# Minibinder variants against a Bacteroidales DUF4296 protein

Target, a DUF4296 domain-containing protein from a Bacteroidales bacterium: MEKYFLIEIINFVVHKGNKKHPMRKFISTLAIFAAMIQYAPAIAQSQEIDPIDLASKMVDQLIKDYDIDVAQAFKVDTMLQNSYTAYYAELDKLTKSGAVTSQSYQYLSDKWGDYIDKAFEKIFTTEQWNKYMKGDNGKSKKKRDKRLAELQDAINK

Starting minibinder, 75 residues: SEFERLFEAMPGPFNTPEQRLFADAVAGFRVIKRLRARGASDEEIAAVYEQLNRLSEPYSPEEVERIFREAEKLA

Folding the sequences together gives this model.
């Protein structure tokens, strides 16, 4: 596995969406989370992803796309360092447990995606949050919320 | 089931006080880097250092020195 594989995917997606298109592409935060989900098993086996560097890249993207200020950047960076570190530690444990399924990977990604979006909602202004929810991030959150609600209902039976 | 155990073991936002200070320090040093890159004043940069010092107050000087030294390397 190539070193910093997820970081290169993020850079590719960000640069692809940065063309001079009349209707501006917003393939940023959602594409990054989608890439994490799609490549999570390979990334866990490589052990080369640096969650702390990934947090920095995400903060840079949020400054660019949502004009977050210095205080917001500080809070998001701290939150993502912790969230990404915990996520990859759990992903590594899941992979090594031998009980890996697509559903268990999906749940792990949904759990941490939910946590991160809740943190963004607290940190962003209402205007920034509405912009974040307007595009693909909002669609992804809606689908994830449905998956998590269905799982909770199954547990509560 | 294993699925229910994973669900119940969902971690909180922070693992330990030391990990929190480390993450805050990395974030703070990155803010300083960004401010320097765009030509921010010494006063703006000092304000971030003052915030970091305030966050470090509950910790021993030895912990702060170790944590901040490691955080600066990664920023």
């Amino acid at each position: 596995m190539e070193k910093y594989f997820l970081i290169e995917i993020i850079n590719f997606v960000v640069h692809k969406g940065n063309k001079k298109h009349p209707m501006r592409k917003f393939i940023s935060t959602l594409a990054i989370f989608a890439a994490m989900i799609q490549y999570a098993p390979a990334i866990a086996q490589s052990q080369e992803i640096d969650p702390i560097d990934l947090a920095s890249k995400m903060v840079d993207q949020l400054i660019k796309d949502y004009d977050i200020d210095v205080a917001q950047a500080f809070k998001v960076d701290t939150m993502l360092q912790n969230s990404y570190t915990a996520y990859y530690a759990e992903l590594d444990k899941l992979t090594k447990s031998g009980a890996v399924t697509s559903q268990s990977y999906q749940y792990l990604s949904d759990k941490w995606g939910d946590y991160i979006d809740k943190a963004f909602e607290k940190i962003f202004t209402t205007e920034q949050w509405n912009k974040y929810m307007k595009g693909d991030n909002g669609k992804s959150k809606k689908k994830r919320d449905k998956r998590l609600a269905e799982l909770q209902d199954a547990i509560n039976k | 089931s294993e699925f229910e155990r994973l669900f119940e073991a969902m971690p909180g936002p922070f693992n330990t006080p030391e990990q929190r200070l480390f993450a805050d320090a990395v974030a703070g040093f990155r803010v300083i880097k960004r401010l320097r890159a765009r030509g921010a004043s010494d006063e703006e940069i000092a304000a971030v250092y003052e915030q970091l010092n305030r966050l470090s107050e509950p910790y021993s000087p030895e912990e702060v020195e170790r944590i901040f030294r490691e955080a600066e390397k990664l920023a």

The site was mostly helical. On the target, F74 and V70 offered hydrophobic surface, flanked by I52, V59 and I63, the acidic D60 and D77, and the polar S56, T78 and Q81. The starting binder met it chiefly with helix 2, while helix 3 also touched target F74 and a loop reached target N82 and Y115.

All structures and binding outcomes here came from computation, and none was measured. Each variant was built on, and compared with, the best design so far, called the incumbent.

## E72R + L74F

Both changes were in binder helix 4, where E72 had no lasting contact with the target and L74 only grazed target I52. The variant was annotated as probably a better binder and became the incumbent.

Binder F74 settled against target I52, while R72 stayed clear of the target. The larger ring plausibly closed a hydrophobic gap, though its effect was not separated from the charge reversal.

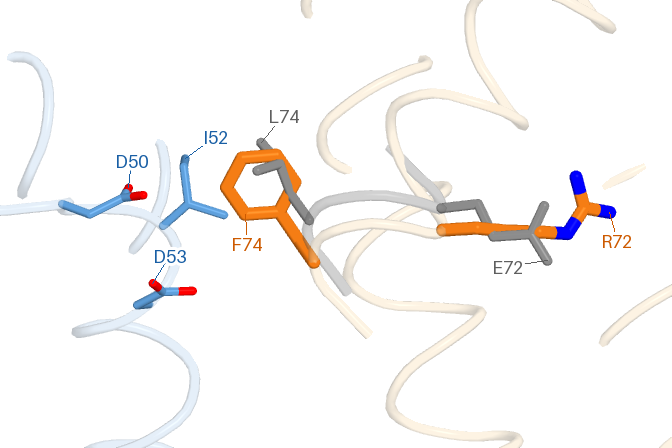
L74F and E72R near target D50, I52 and D53, with old side chains in gray, new ones in orange and target residues in blue. These views use one predicted model apiece and draw its polar contacts as dashes; the text counts only contacts that most of the models share.

## D24A + L35F

In helix 2, binder D24 lay against target F74, and L35 against target V70. This variant was predicted to bind better, and both changes were carried forward.

The binder repositioned. A24 kept the same neighbor, and F35 spread across target I63, D69, V70 and A73. Helix 1 gained contacts with target K75, T78 and A119, while binder F14 left target N82. Removing a carboxylate beside an aromatic ring and covering more nonpolar surface could both have helped.

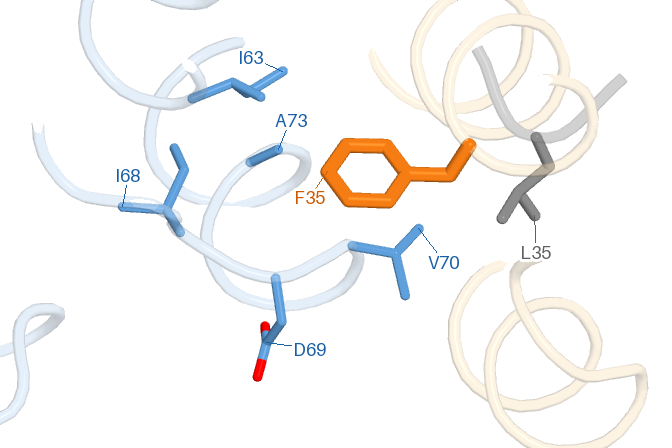
L35F with target I63, I68, D69, V70 and A73.

## A24T + R30V

Binder A24 touched target F74. R30 formed a salt bridge with target D77, hydrogen-bonded to the backbone of target I52 and rested on target S56. The predicted binding outlook was strongly negative.

T24 still met target F74, but V30 hardly reached target S56 and D77, and the binder moved. Valine has neither arginine's reach nor its charge, which probably mattered, although the branched threonine may have contributed.

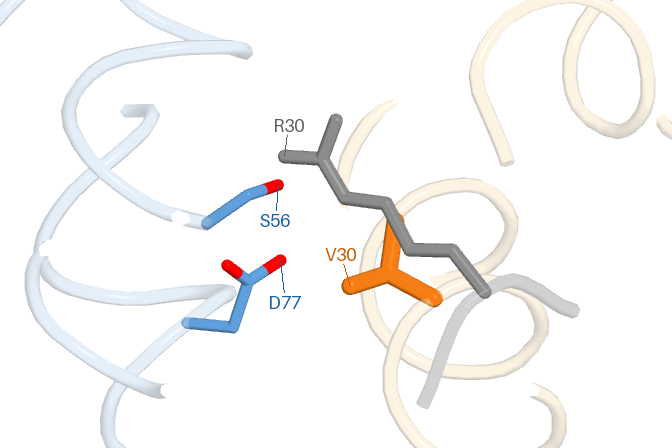
R30V with target S56 and D77, the old binder superimposed on the new pose.

## E44D + Q51R

In helix 3, binder E44 contacted target V70, and Q51 contacted target F74. With these changes, the target was expected to be held more weakly, so the incumbent stayed.

D44 and R51 kept the same partners, but binder F3, L6 and V48 lost contacts with target T78, A119 and F74, respectively. Arginine near target K75 may have been electrostatically unfavorable, though the contacts gave no clear cause.

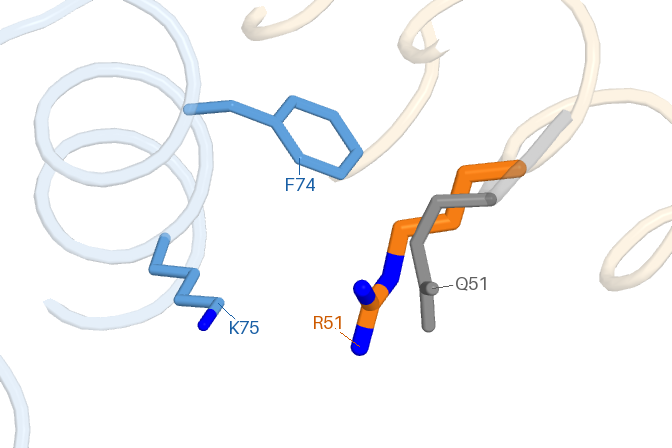
Q51R with target F74 and K75.

## R30Q + F74M

Binder R30 linked target D77 to the backbone of target I52, and binder F74 leaned on that same isoleucine. The prediction was a large impairment.

Q30 made neither the salt bridge nor the hydrogen bond, M74 only brushed target I52, and binder F22 lost touch with it too. A neutral amide apparently could not stand in for arginine, but the loss of the aromatic ring was a competing explanation.

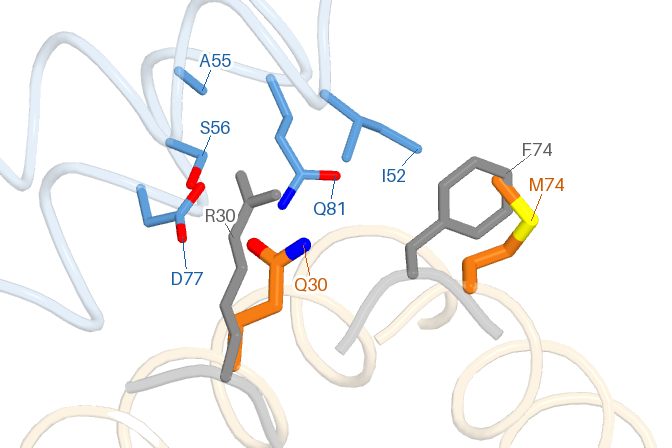
R30Q and F74M with target I52, A55, S56, D77 and Q81.

## P11Y + R34K

Binder P11, in the loop after helix 1, sat against target W112 and Y115. R34 hydrogen-bonded to target S56 and paired with target D60. The change was rated probably neutral and was not kept.

Y11 traded the aromatic pair for target E90, and helix 1 lost contacts with target K75, T78 and A119. K34 preserved arginine's interactions and added a hydrogen bond to the backbone of target S56. A gain and a loss may have canceled.

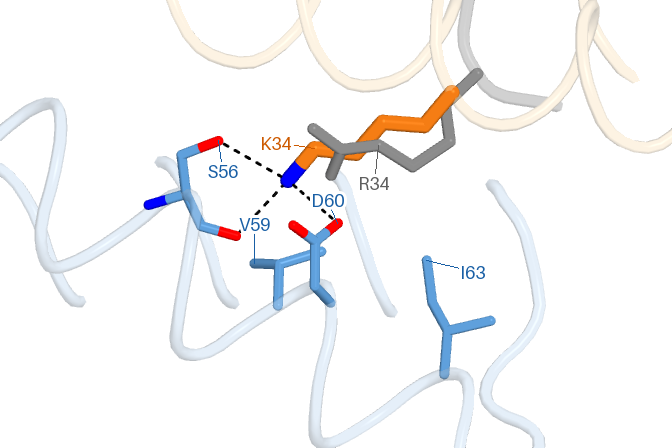
R34K with target S56, V59, D60 and I63.

## A24I + F35L

Binder A24 faced target F74, while F35 covered target I63, D69, V70 and A73. This variant was predicted to bind far worse.

No reliable binding arrangement emerged, so there were no new contacts to interpret. The starting design had accommodated L35, which cast some suspicion on branched isoleucine crowding target F74. Giving up the phenylalanine could have compounded that.

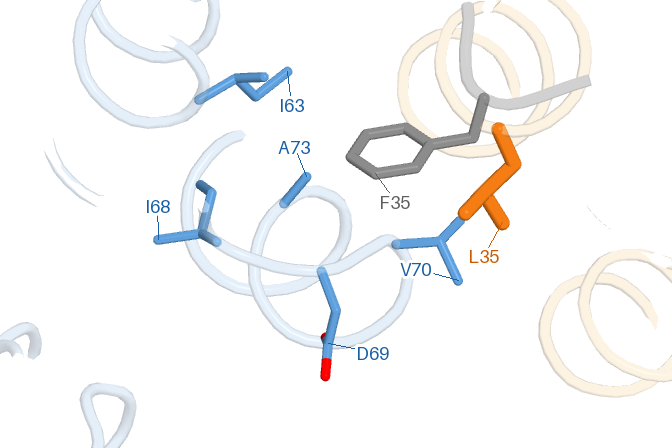
F35L with target I63, I68, D69, V70 and A73, the variant superimposed on the earlier design's pose.

## R5E + R34K

Binder R5, in helix 1, had no persistent target partner, and R34 engaged target S56 and D60. The predicted outlook for binding was positive, and this pair joined the incumbent.

K34 again kept the salt bridge and added the backbone hydrogen bond to target S56. E5 made no stable contact, but neighboring L6 reached target K122, while binder F22 left target I52. Glutamate might suit the nearby target lysine at long range. Since R34K had been neutral alongside P11Y, either E5 helped here or Y11 had masked a benefit.

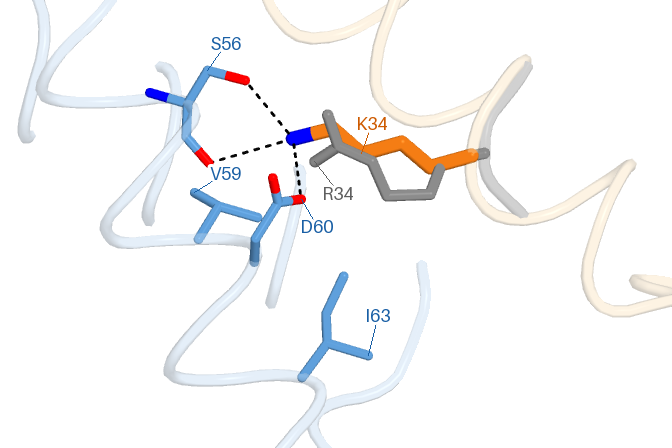
R34K beside target S56, V59, D60 and I63.

## A9W + V26L

Binder A9, in helix 1, just skimmed target Y115, and V26, in helix 2, rested on target Q81. The variant was expected to hold the target about equally tightly and was set aside.

W9 lay against target Y115 and A119, but L26 only grazed target I52 and Q81, and binder L6 lost target K122. The surface covered by tryptophan may simply have offset those losses.

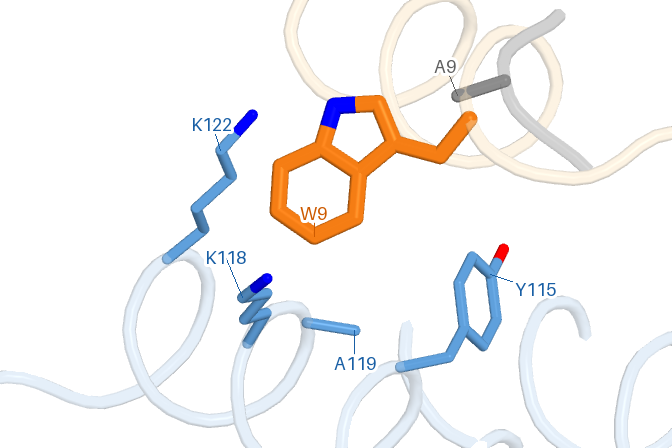
A9W with target Y115, K118, A119 and K122, the old binder superimposed on the new pose.

## A27R + L52F

Binder A27 nestled among target F74, D77 and T78, and binder L52, in helix 3, touched target F74. The model indicated a probable large impairment.

R27 hydrogen-bonded to target Q81 and N82, but the binder shifted and F52 had no consistent target contact. Binder A23 lost its backbone hydrogen bond to target Q81, and P11 left target W112. Added bulk at either position probably disturbed the close fit, outweighing the new bonds.

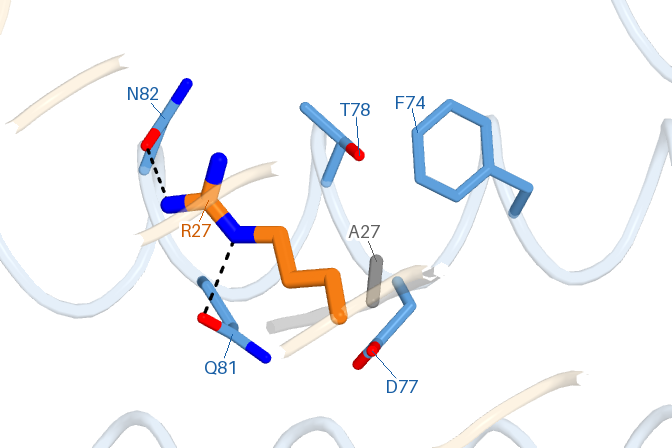
A27R with target F74, D77, T78, Q81 and N82.

## F35M + F74Y

Binder F35 spanned target I63, D69, V70 and A73, and binder F74 met target I52. This was probably a much worse binder, according to the prediction.

M35 no longer reached target A73, binder V31 lost target D77, and Y74 still met target I52. These small differences did not readily explain so large a drop. Methionine may have filled the patch poorly, or the tyrosine hydroxyl may have been costly to bury.

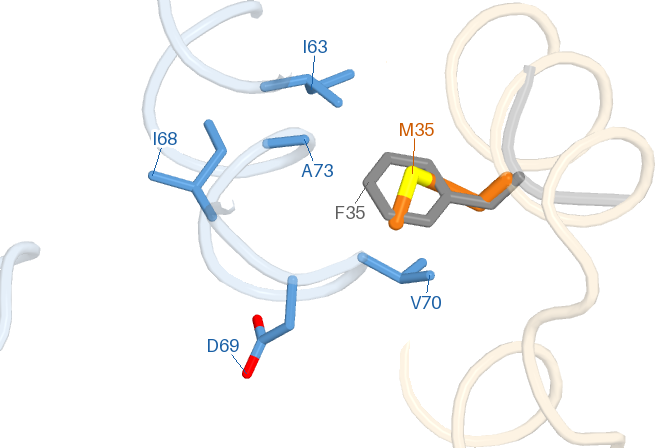
F35M with target I63, I68, D69, V70 and A73.

## R38T + L52W

Binder R38, in helix 2, lay along target I63 and formed a salt bridge with target D67. Binder L52 contacted target F74. Computed binding was far worse.

The complex could not be modelled with confidence. Threonine could not have supplied the salt bridge, and tryptophan may have been too large beside target F74. Either could have been responsible.

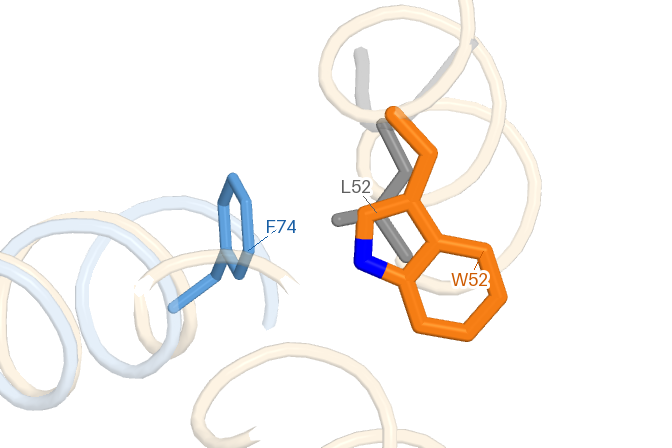
L52W with target F74, the variant superimposed on the earlier design's pose.

## V31A

Binder V31, in helix 2, touched target V70, A73, F74 and D77. The predicted outlook was neutral, and valine stayed.

A31 retained only target A73 and F74. Elsewhere, binder M10 exchanged target W112 for M79, N15 reached target N82, and F22 regained target I52. Small adjustments seemed to compensate for the shorter side chain.

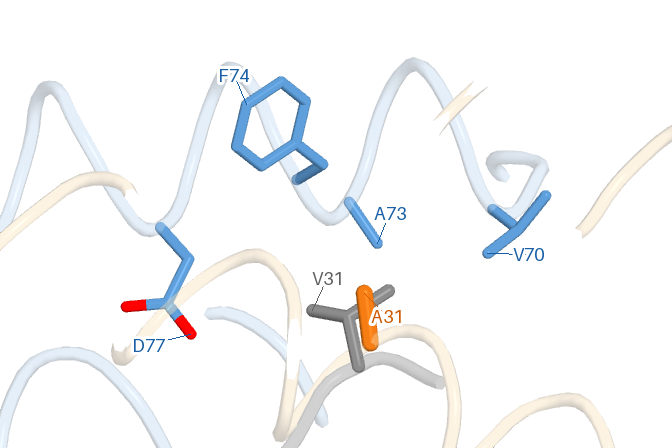
V31A with target V70, A73, F74 and D77.

## V48N

Binder V48, in helix 3, sat against target F74. With this change, the hold on the target was expected to weaken.

N48 touched target V70 as well as F74, but binder V31 lost target F74 and D77. A polar amide probably gave up water here without finding a hydrogen-bonding partner, so touching more of the target did not help.

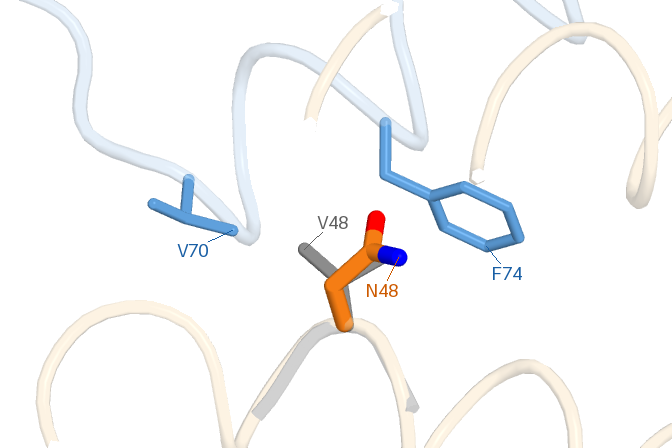
V48N with target V70 and F74, the old binder superimposed on the new pose.

## F7L

Binder F7, in helix 1, contacted target T78 and M79. The change was a predicted improvement, and the variant became the incumbent.

L7 kept both partners. Binder L6 gained target Y115, P13 reached target E90, and Q19 hydrogen-bonded to target N82. The gain belonged to this single change, and the smaller hydrophobe probably let helix 1 and the following loop seat more closely.

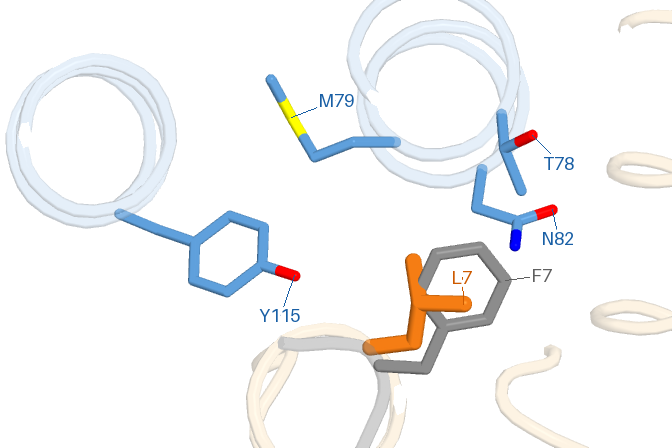
F7L with target T78, M79, N82 and Y115.

## A23L + V31M

Binder A23 touched target Q81 and shared a backbone hydrogen bond with it, while V31 met target V70, A73, F74 and D77. The annotation was a probably worse binder.

L23 contacted target I52, Q81 and N82 but lacked that hydrogen bond, and M31 swapped target V70 for V59. Binder Q19 lost its bond to target N82, and R30 lost its bond to the target I52 backbone. The larger side chains may have displaced helix 2 enough to break these polar links.

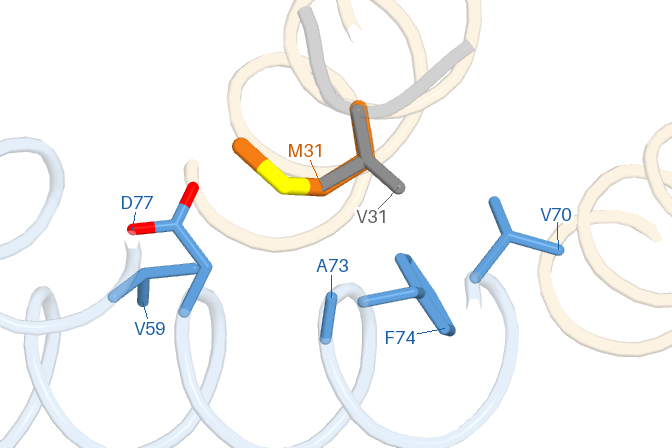
V31M with target V59, V70, A73, F74 and D77.

## A24F + V48W

Binder A24 and V48 both bordered target F74, and V48 also touched target V70. The variant was predicted to bind far worse.

Both new rings met target F74, but W48 lost target V70. Farther away, binder P11, P13 and Q19 lost contacts with target K111, E90 and N82, respectively. Crowding around the target's phenylalanine probably loosened the rest of the interface.

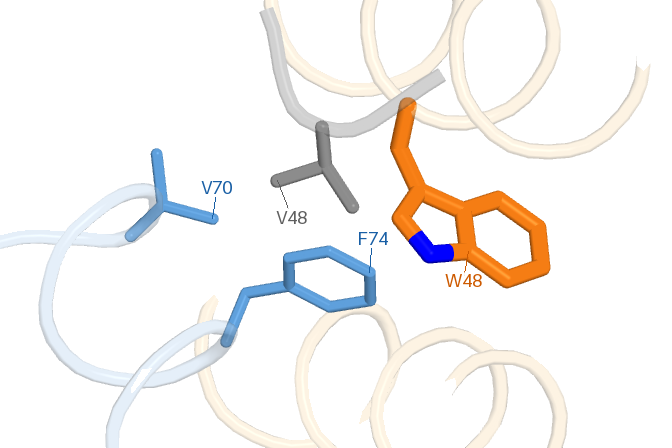
V48W with target V70 and F74.

## V31I

Binder V31 lay among target V70, A73, F74 and D77. In the prediction this change was a probable wash, and it was not adopted.

I31 kept all but target V70, which binder V48 also lost. Together with V31A, this suggested that the position tolerated modest differences in aliphatic size.

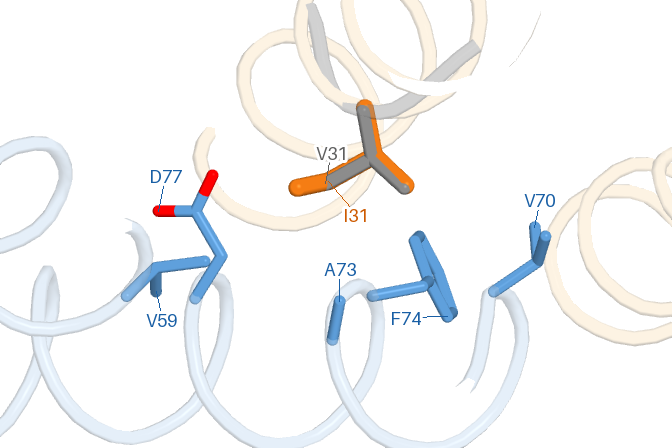
V31I with target V59, V70, A73, F74 and D77.

## The resulting design and what the target favored

The best design was the F7L variant, which carried R5E + F7L + D24A + R34K + L35F + E72R + L74F. It was predicted to bind far better than the start, with a confidently modelled interface.

Its sequence: SEFEELLEAMPGPFNTPEQRLFAAAVAGFRVIKKFRARGASDEEIAAVYEQLNRLSEPYSPEEVERIFREARKFA

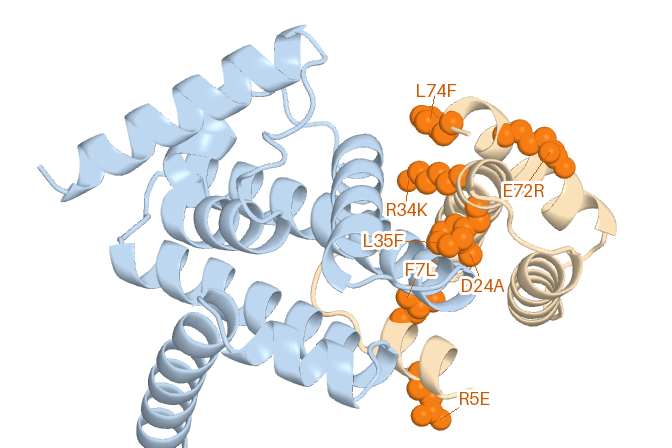
The whole final complex, with the target in pale blue, the binder in pale orange and side chains that differ from the start as orange spheres.

The predictions favored compact nonpolar side chains around target F74: alanine at binder positions 24 and 27, alanine, valine or isoleucine at 31, and valine at 48. Phenylalanine was favored at binder 35, over target I63, V70 and A73, and at binder 74, against target I52. Leucine suited binder 7, beside target T78 and M79.

The target's acidic residues appeared to call for long, positive partners, with binder R30 at target D77 and binder K34 at target D60 and S56. Alanine at binder 23 went with an intact hydrogen bond to target Q81.

The predictions argued against replacing binder R30, putting a polar amide at binder 48, or adding bulk at binder 23, 24, 27, 48 or 52. Apart from F7L, V48N and the single changes at 31, these preferences were inferred from paired changes and were correspondingly less certain.